# Side-chain swaps in a nanobody against a Streptomyces HicB family antitoxin

The nanobody covers a helix and the neighbouring strands of its target, a type II toxin-antitoxin system HicB family antitoxin from Streptomyces. All structures and binding outcomes here are computed by a model, not measured.

Target: MTIKVSAVVSHESPWWVARCVEAEVSSQGTSEQEALENLKDAVEAYLKAEPILTLDEPPRLEEIEVGS

Starting nanobody: QVQLQESGGGLVQAGGSLRLSCAASGRGFSVEIMGWYRQAPGKERELVATITSGGKINYADSVRGRFTIARDNAKNTVYLQMNSLNPEDTAVYYCNALVRFPGESGLWAYWGQGTQVTVSS

The predicted pose of the binder on its target:
């Protein structure tokens, strides 16, 4: 059985960081692909321990304006 | 920074046993979940076993009854006892740890560099 989860990817030199929104799990790699593969496996390990994701709906990406 | 160091891999005949160890080094974090993955040539990396700090254990179906995972929380070390090995168990075995840093709600995953296990017939 497979499920889909959401990942946010950022380049935080020298690492690529992938963060799973639903499980609050993050991983890193030297490439985007490696970071995502590491995240997939980390989330699978997490779900064996905590089989419940916290969101009722898929997360959405929104932009907001802030002062700086 | 968390670093994972695996040991215990090697060459063993079918039907034999090996014990893998992996220690998470560093301070200022708690290790919530540790586990073992393996990757055979030409195949995707697969989960083998996981253990939580509270002792909850899961195994892949392919290793259940043959492999035993254990951890020593004081040493942040996880072990994998592999019995009744067969050639299909040949792979690079990777240690993994999901850790929590102070003041953070989420977990960070770290990986070892892997240790080769080769089972000959």
């Amino acid at each position: 059985m497979t499920i889909k989860v959401s990942a946010v990817v950022s380049h935080e030199s020298p690492w690529w960081v992938a963060r799973c929104v639903e499980a609050e799990v993050s991983s890193q790699g030297t490439s985007e692909q490696e970071a995502l593969e590491n995240l997939k496996d980390a989330v699978e390990a997490y779900l064996k321990a905590e089989p419940i994701l916290t969101l009722d709906e898929p997360p959405r990406l929104e932009e907001i304006e802030v002062g700086s | 920074q968390v670093q994972l160091q695996e040991s215990g891999g090697g060459l063993v005949q079918a039907g034999g046993s090996l014990r893998l160890s992996c220690a998470a080094s560093g301070r200022g974090f708690s290790v919530e979940i540790m586990g073992w993955y393996r990757q055979a040539p030409g195949k995707e990396r697969e989960l083998v076993a996981t253990i939580t700090s509270g002792g909850k254990i899961n195994y892949a179906d392919s290793v259940r009854g043959r492999f035993t995972i254990a951890r020593d929380n004081a040493k942040n070390t996880v072990y994998l006892q592999m019995n009744s090995l067969n050639p299909e168990d040949t792979a690079v075995y990777y240690c993994n740890a999901l850790v929590r840093f102070p003041g953070e709600s989420g977990l960070w995953a770290y990986w070892g560099q892997g240790t080769q296990v080769t089972v000959s017939s």

Numbering is sequential along each chain, not by an antibody scheme. The target helix presents N38, D41, A42, A45, Y46, K48 and A49 to the nanobody's framework and loops, while CDR3 pairs with the target strand at E24 and S26. Each candidate carries swaps in the nanobody and is compared with the parent sequence, the best design so far.

Candidate 1. N58V, in CDR2, leaves predicted binding unchanged. Valine still rests against target K48 but cannot make asparagine's hydrogen bond to its backbone, suggesting that this bond is dispensable. The swap is not kept.

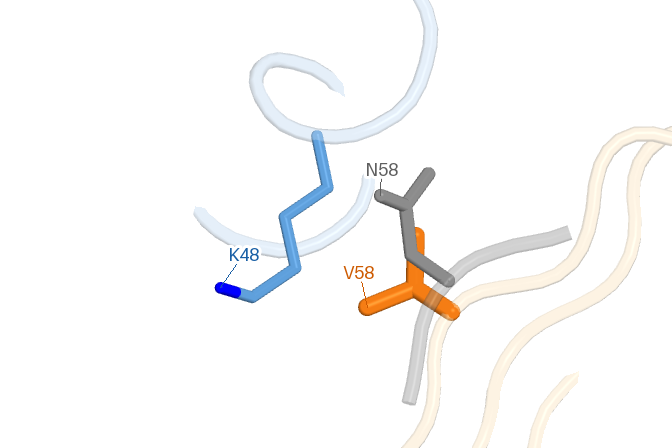
N58V beside target K48, with the old side chain gray, the new one orange and target residues blue. Each close-up shows one of several predicted models, with close polar atoms joined by dashes; the discussion ignores those that don't recur across predictions.

Candidate 2. With S105K, in CDR3, predicted binding is unchanged. A hydrogen bond to target E24 becomes a salt bridge with some packing. The charge pair may only repay the cost of ordering and desolvating lysine, and serine stays.

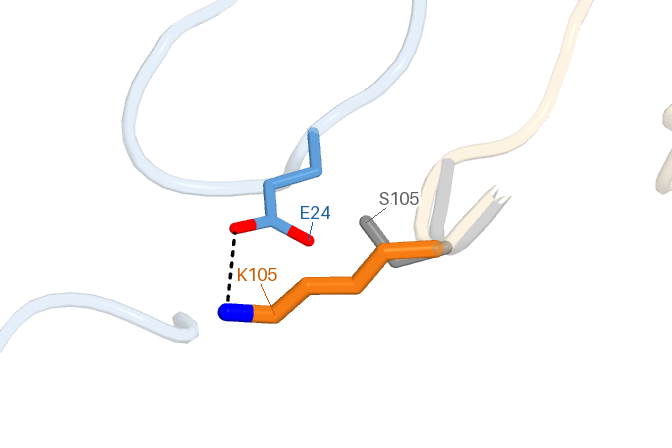
S105K with target E24.

Candidate 3. I33F/W108Q greatly reduces predicted binding. In CDR1, phenylalanine adds target A45 to isoleucine's contacts with Y46 and A49. In CDR3, tryptophan covered target V17, R19 and S26, whereas glutamine only grazes S26. Losing that broad ring is a plausible cause, though neither swap is tested alone. Both are dropped.

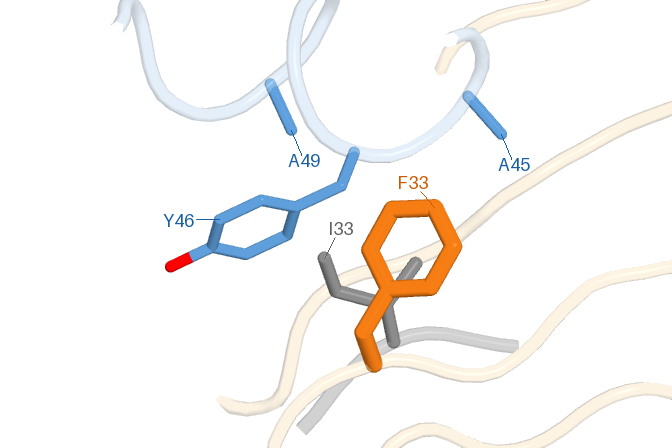
I33F with target A45, Y46 and A49.

Candidate 4. For I33Q/L107Y, predicted binding is reduced. Polar glutamine largely gives up isoleucine's packing on target Y46 and A49. Tyrosine, in CDR3, retains leucine's backbone hydrogen bonds to target E24 and S26 and its contact with Y46. Looser helix packing may explain the decline, and the parent sequence stands.

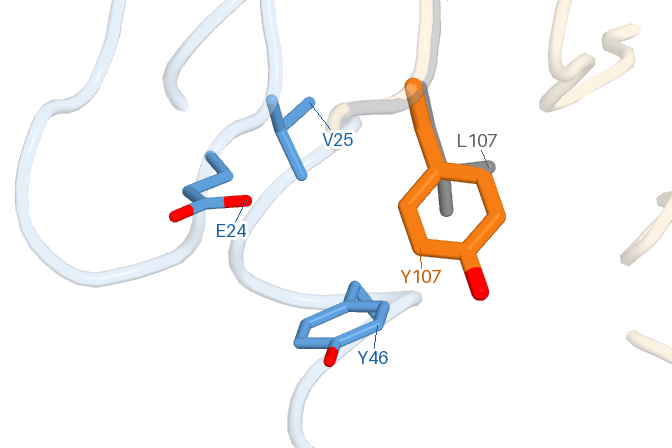
L107Y with target E24, V25 and Y46.

Candidate 5. S105Y/L107K reduces predicted binding. Tyrosine lies against target E24 without serine's hydrogen bond. Lysine preserves leucine's contacts and adds hydrogen bonds to the target backbone at A23 and E24. These may not offset placing a charge in leucine's niche beside target Y46, though either swap could be responsible. Neither is retained.

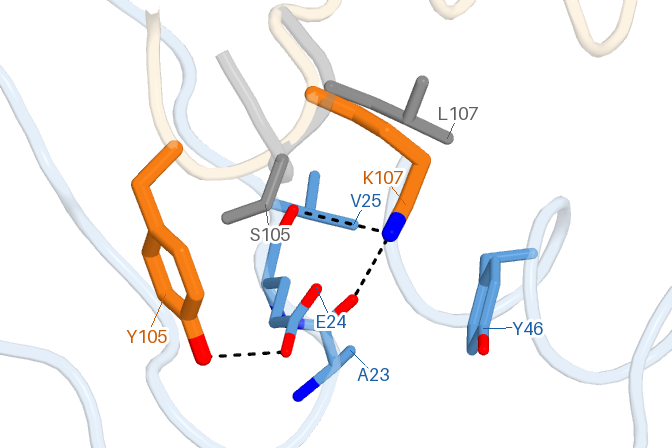
L107K and S105Y with target A23, E24, V25 and Y46.

Candidate 6. With L98W/A109F, both in CDR3, predicted binding is improved. Tryptophan keeps leucine's contacts with target A42 and Y46, reaches A45 and hydrogen-bonds to the A42 backbone. Phenylalanine keeps alanine's backbone bond to target S26 and adds packing on N38 and A42. Framework W111 also gains a hydrogen bond to target N38, while nanobody I33 and T52 ease away from target A49.

The target's small alanines probably leave room for large rings to lie close to the helix, although the gain cannot be divided between the swaps. This becomes the parent sequence.

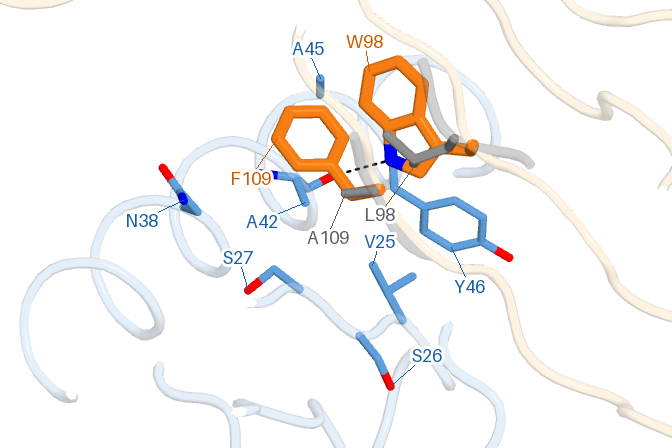
L98W and A109F with target S26, N38, A42, A45 and Y46.

Candidate 7. Predicted binding is reduced by I33Y. Tyrosine maintains contact with target Y46 and adds a hydrogen bond to E50, but nanobody W98 loses its contact with target Y46, and framework Y37 its contact with target A45. The larger ring may disturb neighbouring packing, and isoleucine stays.

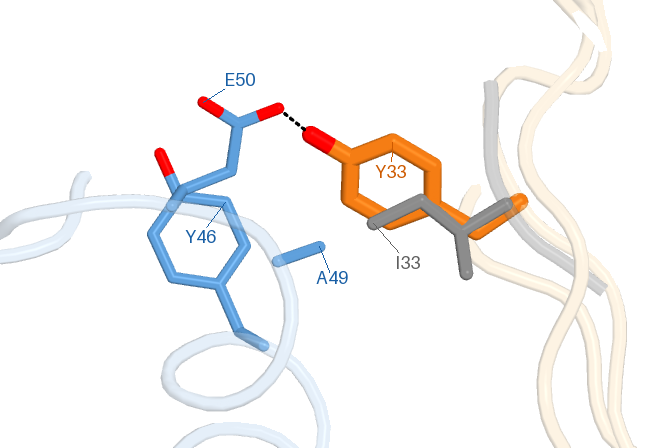
I33Y with target Y46, A49 and E50.

Candidate 8. W98L/F109Y reduces predicted binding. Leucine touches target A45 and Y46 but loses both the packing and the hydrogen bond at A42. Tyrosine extends phenylalanine's contacts to target S27 and D41, while framework W111 loses its bond to target N38 and its packing on D41. Removing tryptophan, crowding by the new hydroxyl or both could be responsible. The pair is discarded.

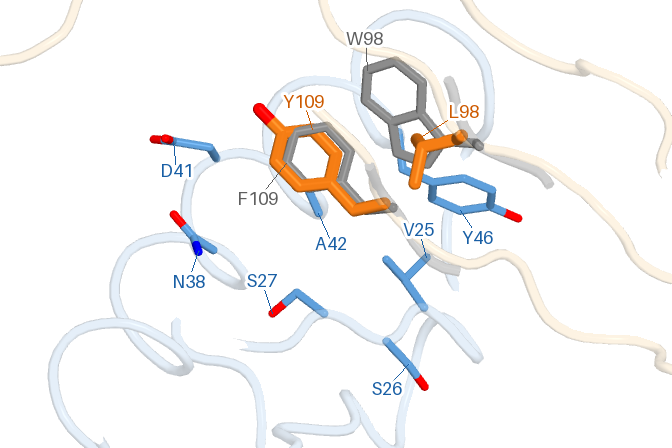
F109Y and W98L with target S27, N38, D41, A42 and Y46.

Candidate 9. Under S105Y/L107P, predicted binding is greatly reduced. The model cannot place the nanobody reliably, so the new contacts are unknown. Serine bonded to target E24, and leucine's backbone paired with target E24 and S26. Proline lacks an amide hydrogen and would be expected to disrupt that pairing, although tyrosine may contribute. Neither swap is kept.

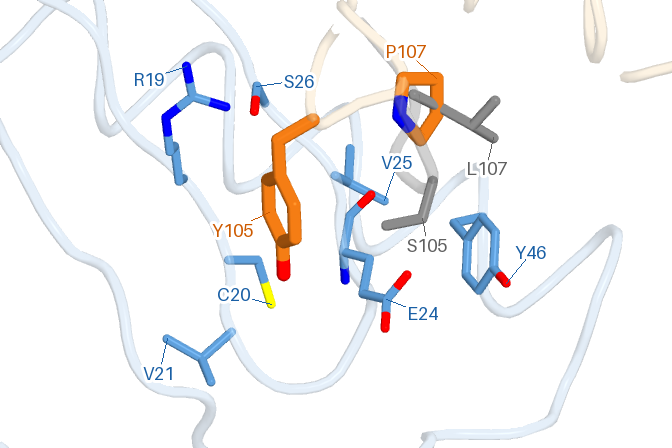
L107P and S105Y with target E24, V25, S26 and Y46.

Candidate 10. Predicted binding is unchanged by T52V, in CDR2. Threonine and the similarly sized valine both merely brush target A49 and E50, so the hydroxyl appears to matter little. Threonine remains.

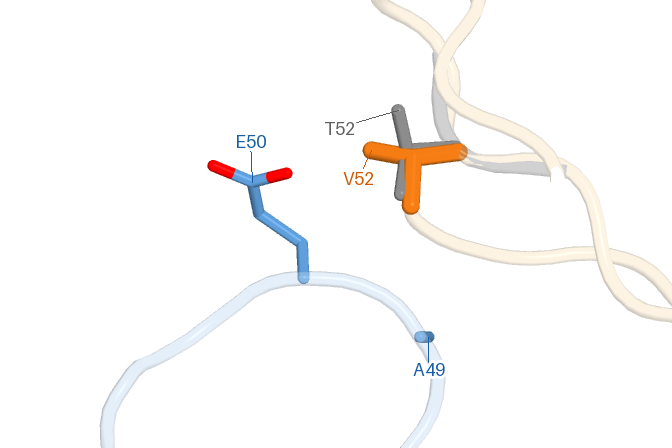
T52V with target A49 and E50.

Candidate 11. L107R/F109L greatly reduces predicted binding, leaving no dependable model of the complex. A bulky charge replaces the leucine against target Y46, and a smaller side chain replaces the ring on target N38 and A42. Either could loosen CDR3, and both are set aside.

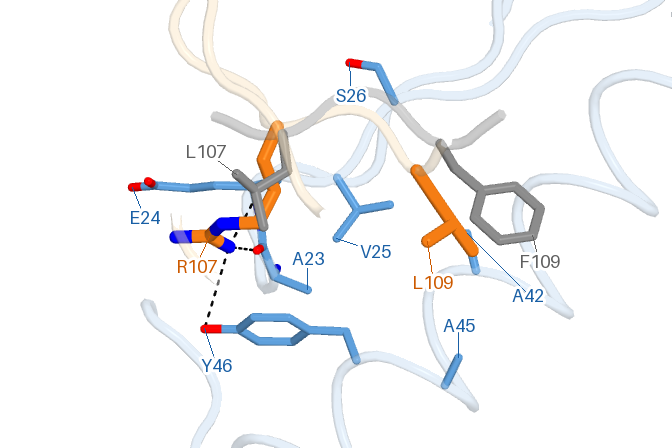
L107R and F109L with target E24, S26, A42 and Y46.

Candidate 12. With L107Q/W108F, predicted binding is greatly reduced, and the nanobody's placement is uncertain. Glutamine makes the side chain facing target Y46 polar, while phenylalanine offers less surface than tryptophan to target V17, R19 and S26. Their effects cannot be separated, and the parent sequence is retained.

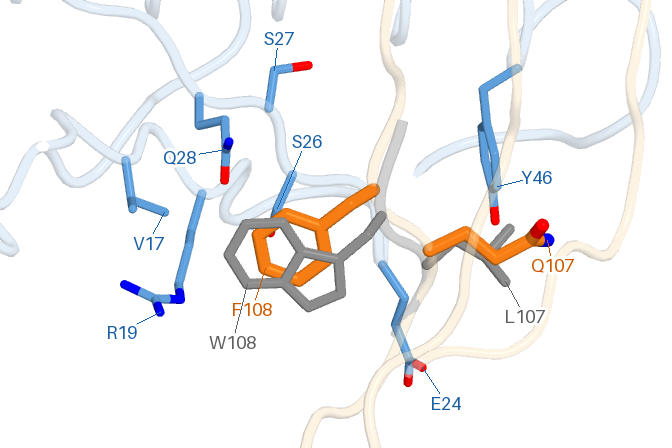
L107Q and W108F with target V17, R19, S26 and Y46.

Candidate 13. K56M/N58W, in CDR2, leaves predicted binding unchanged. Methionine loses lysine's hydrogen bond to the target A49 backbone and makes no stable contact. Tryptophan packs on target K48, which asparagine only skims in this parent sequence. A loss and a gain may cancel, or both may be minor. Neither is adopted.

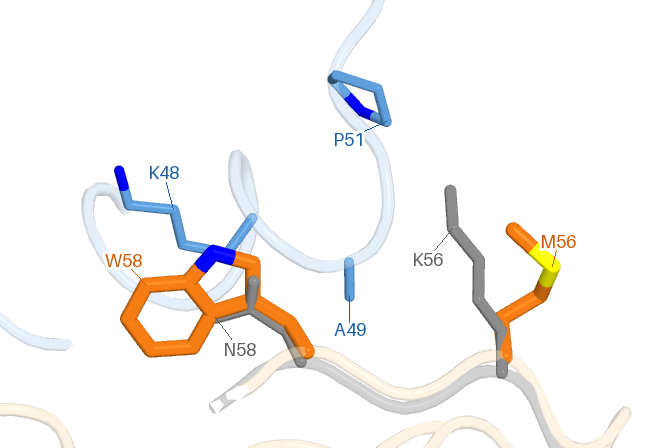
N58W and K56M with target K48 and A49.

Candidate 14. N58Y improves predicted binding. Tyrosine turns a marginal contact into packing on target K48, although nanobody W98 loses contact with target Y46. An aromatic face suits lysine's long hydrocarbon stem, but valine and tryptophan also touched it in candidates that showed no gain, so contact alone does not explain the result. This becomes the parent sequence.

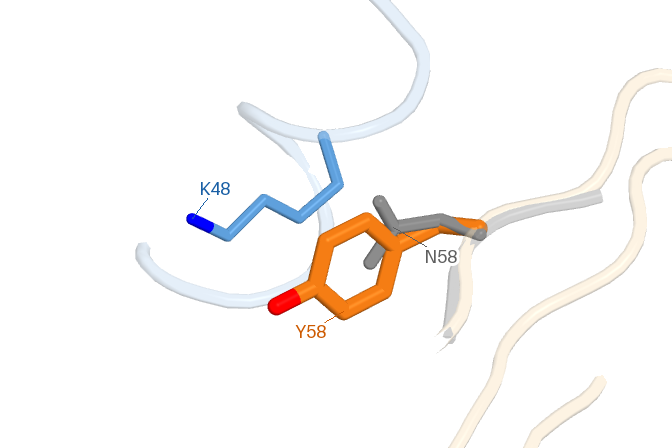
N58Y with target K48.

Candidate 15. For G106F, in CDR3, predicted binding is unchanged. Glycine scarcely reaches target E24, whereas phenylalanine spreads over R19, V21, E24 and V25. Nanobody S105 loses its bond to target E24, and this or reduced loop flexibility may offset the added packing. Glycine is kept.

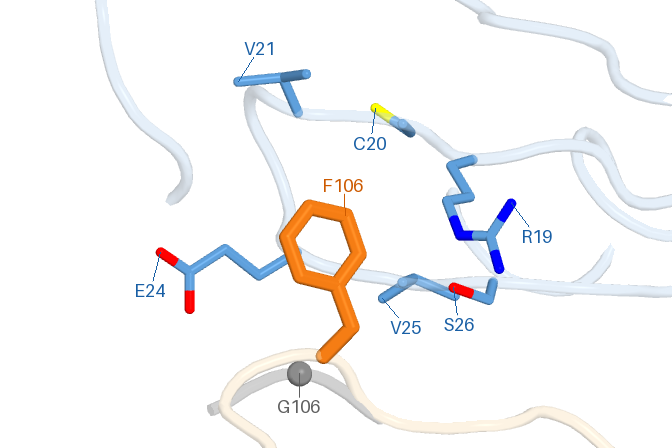
G106F with target R19, V21, E24 and V25.

Candidate 16. F109E greatly reduces predicted binding, and no reliable arrangement of the complex emerges. The swap removes the ring from target N38 and A42 and would put a negative charge near target D41. Lost packing and repulsion are both plausible causes, and phenylalanine stays.

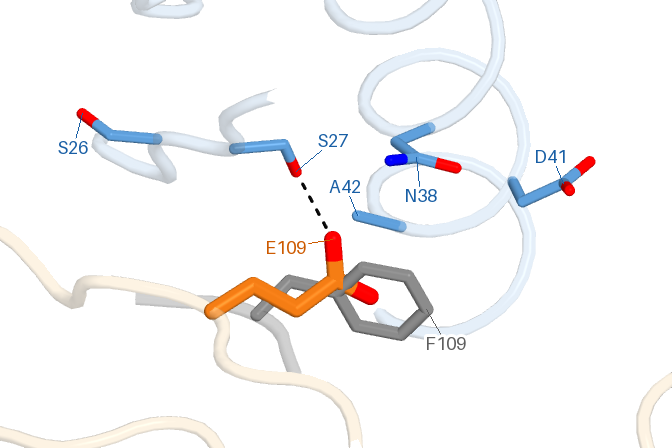
F109E with target S26, N38, D41 and A42.

The best design is candidate 14, which carries N58Y/L98W/A109F. Its modelled interface is confident, and predicted binding is greatly improved over the start.

Final nanobody: QVQLQESGGGLVQAGGSLRLSCAASGRGFSVEIMGWYRQAPGKERELVATITSGGKIYYADSVRGRFTIARDNAKNTVYLQMNSLNPEDTAVYYCNAWVRFPGESGLWFYWGQGTQVTVSS

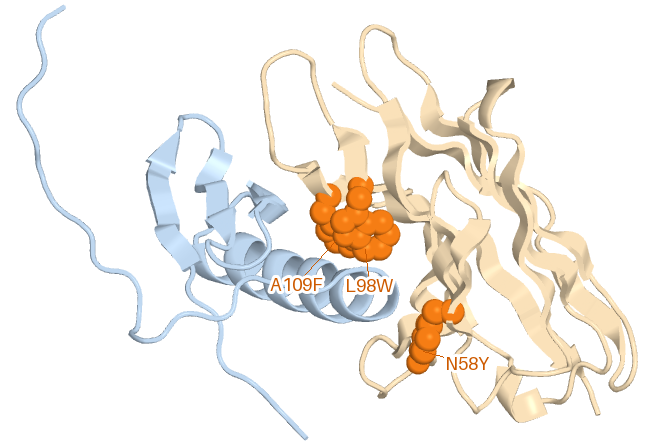
The final complex, with the target pale blue, the nanobody pale orange and the side chains that differ from the start as orange spheres.

For this target, the predictions favor a CDR3 that pairs with the strand while laying large rings on the helix. Nanobody positions 107 and 109 supply backbone bonds to target E24 and S26. The preferred side chains are tryptophan at 98 over target A42 and A45, phenylalanine at 109 over target N38 and A42, and tyrosine at 58 against target K48. Compact, nonpolar I33 and L107 flank target Y46, and nanobody W108 covers target V17, R19 and S26. Framework Y37, R45, L47 and W111 also hold the helix but are not varied.

The predictions argue most directly against an acid at nanobody position 109 and tyrosine at 33. Proline, polar or charged residues at 107 and smaller residues at 108 also look unfavorable, though that evidence comes only from paired swaps. Extra charge pairing or bulk near target E24 brings no predicted gain.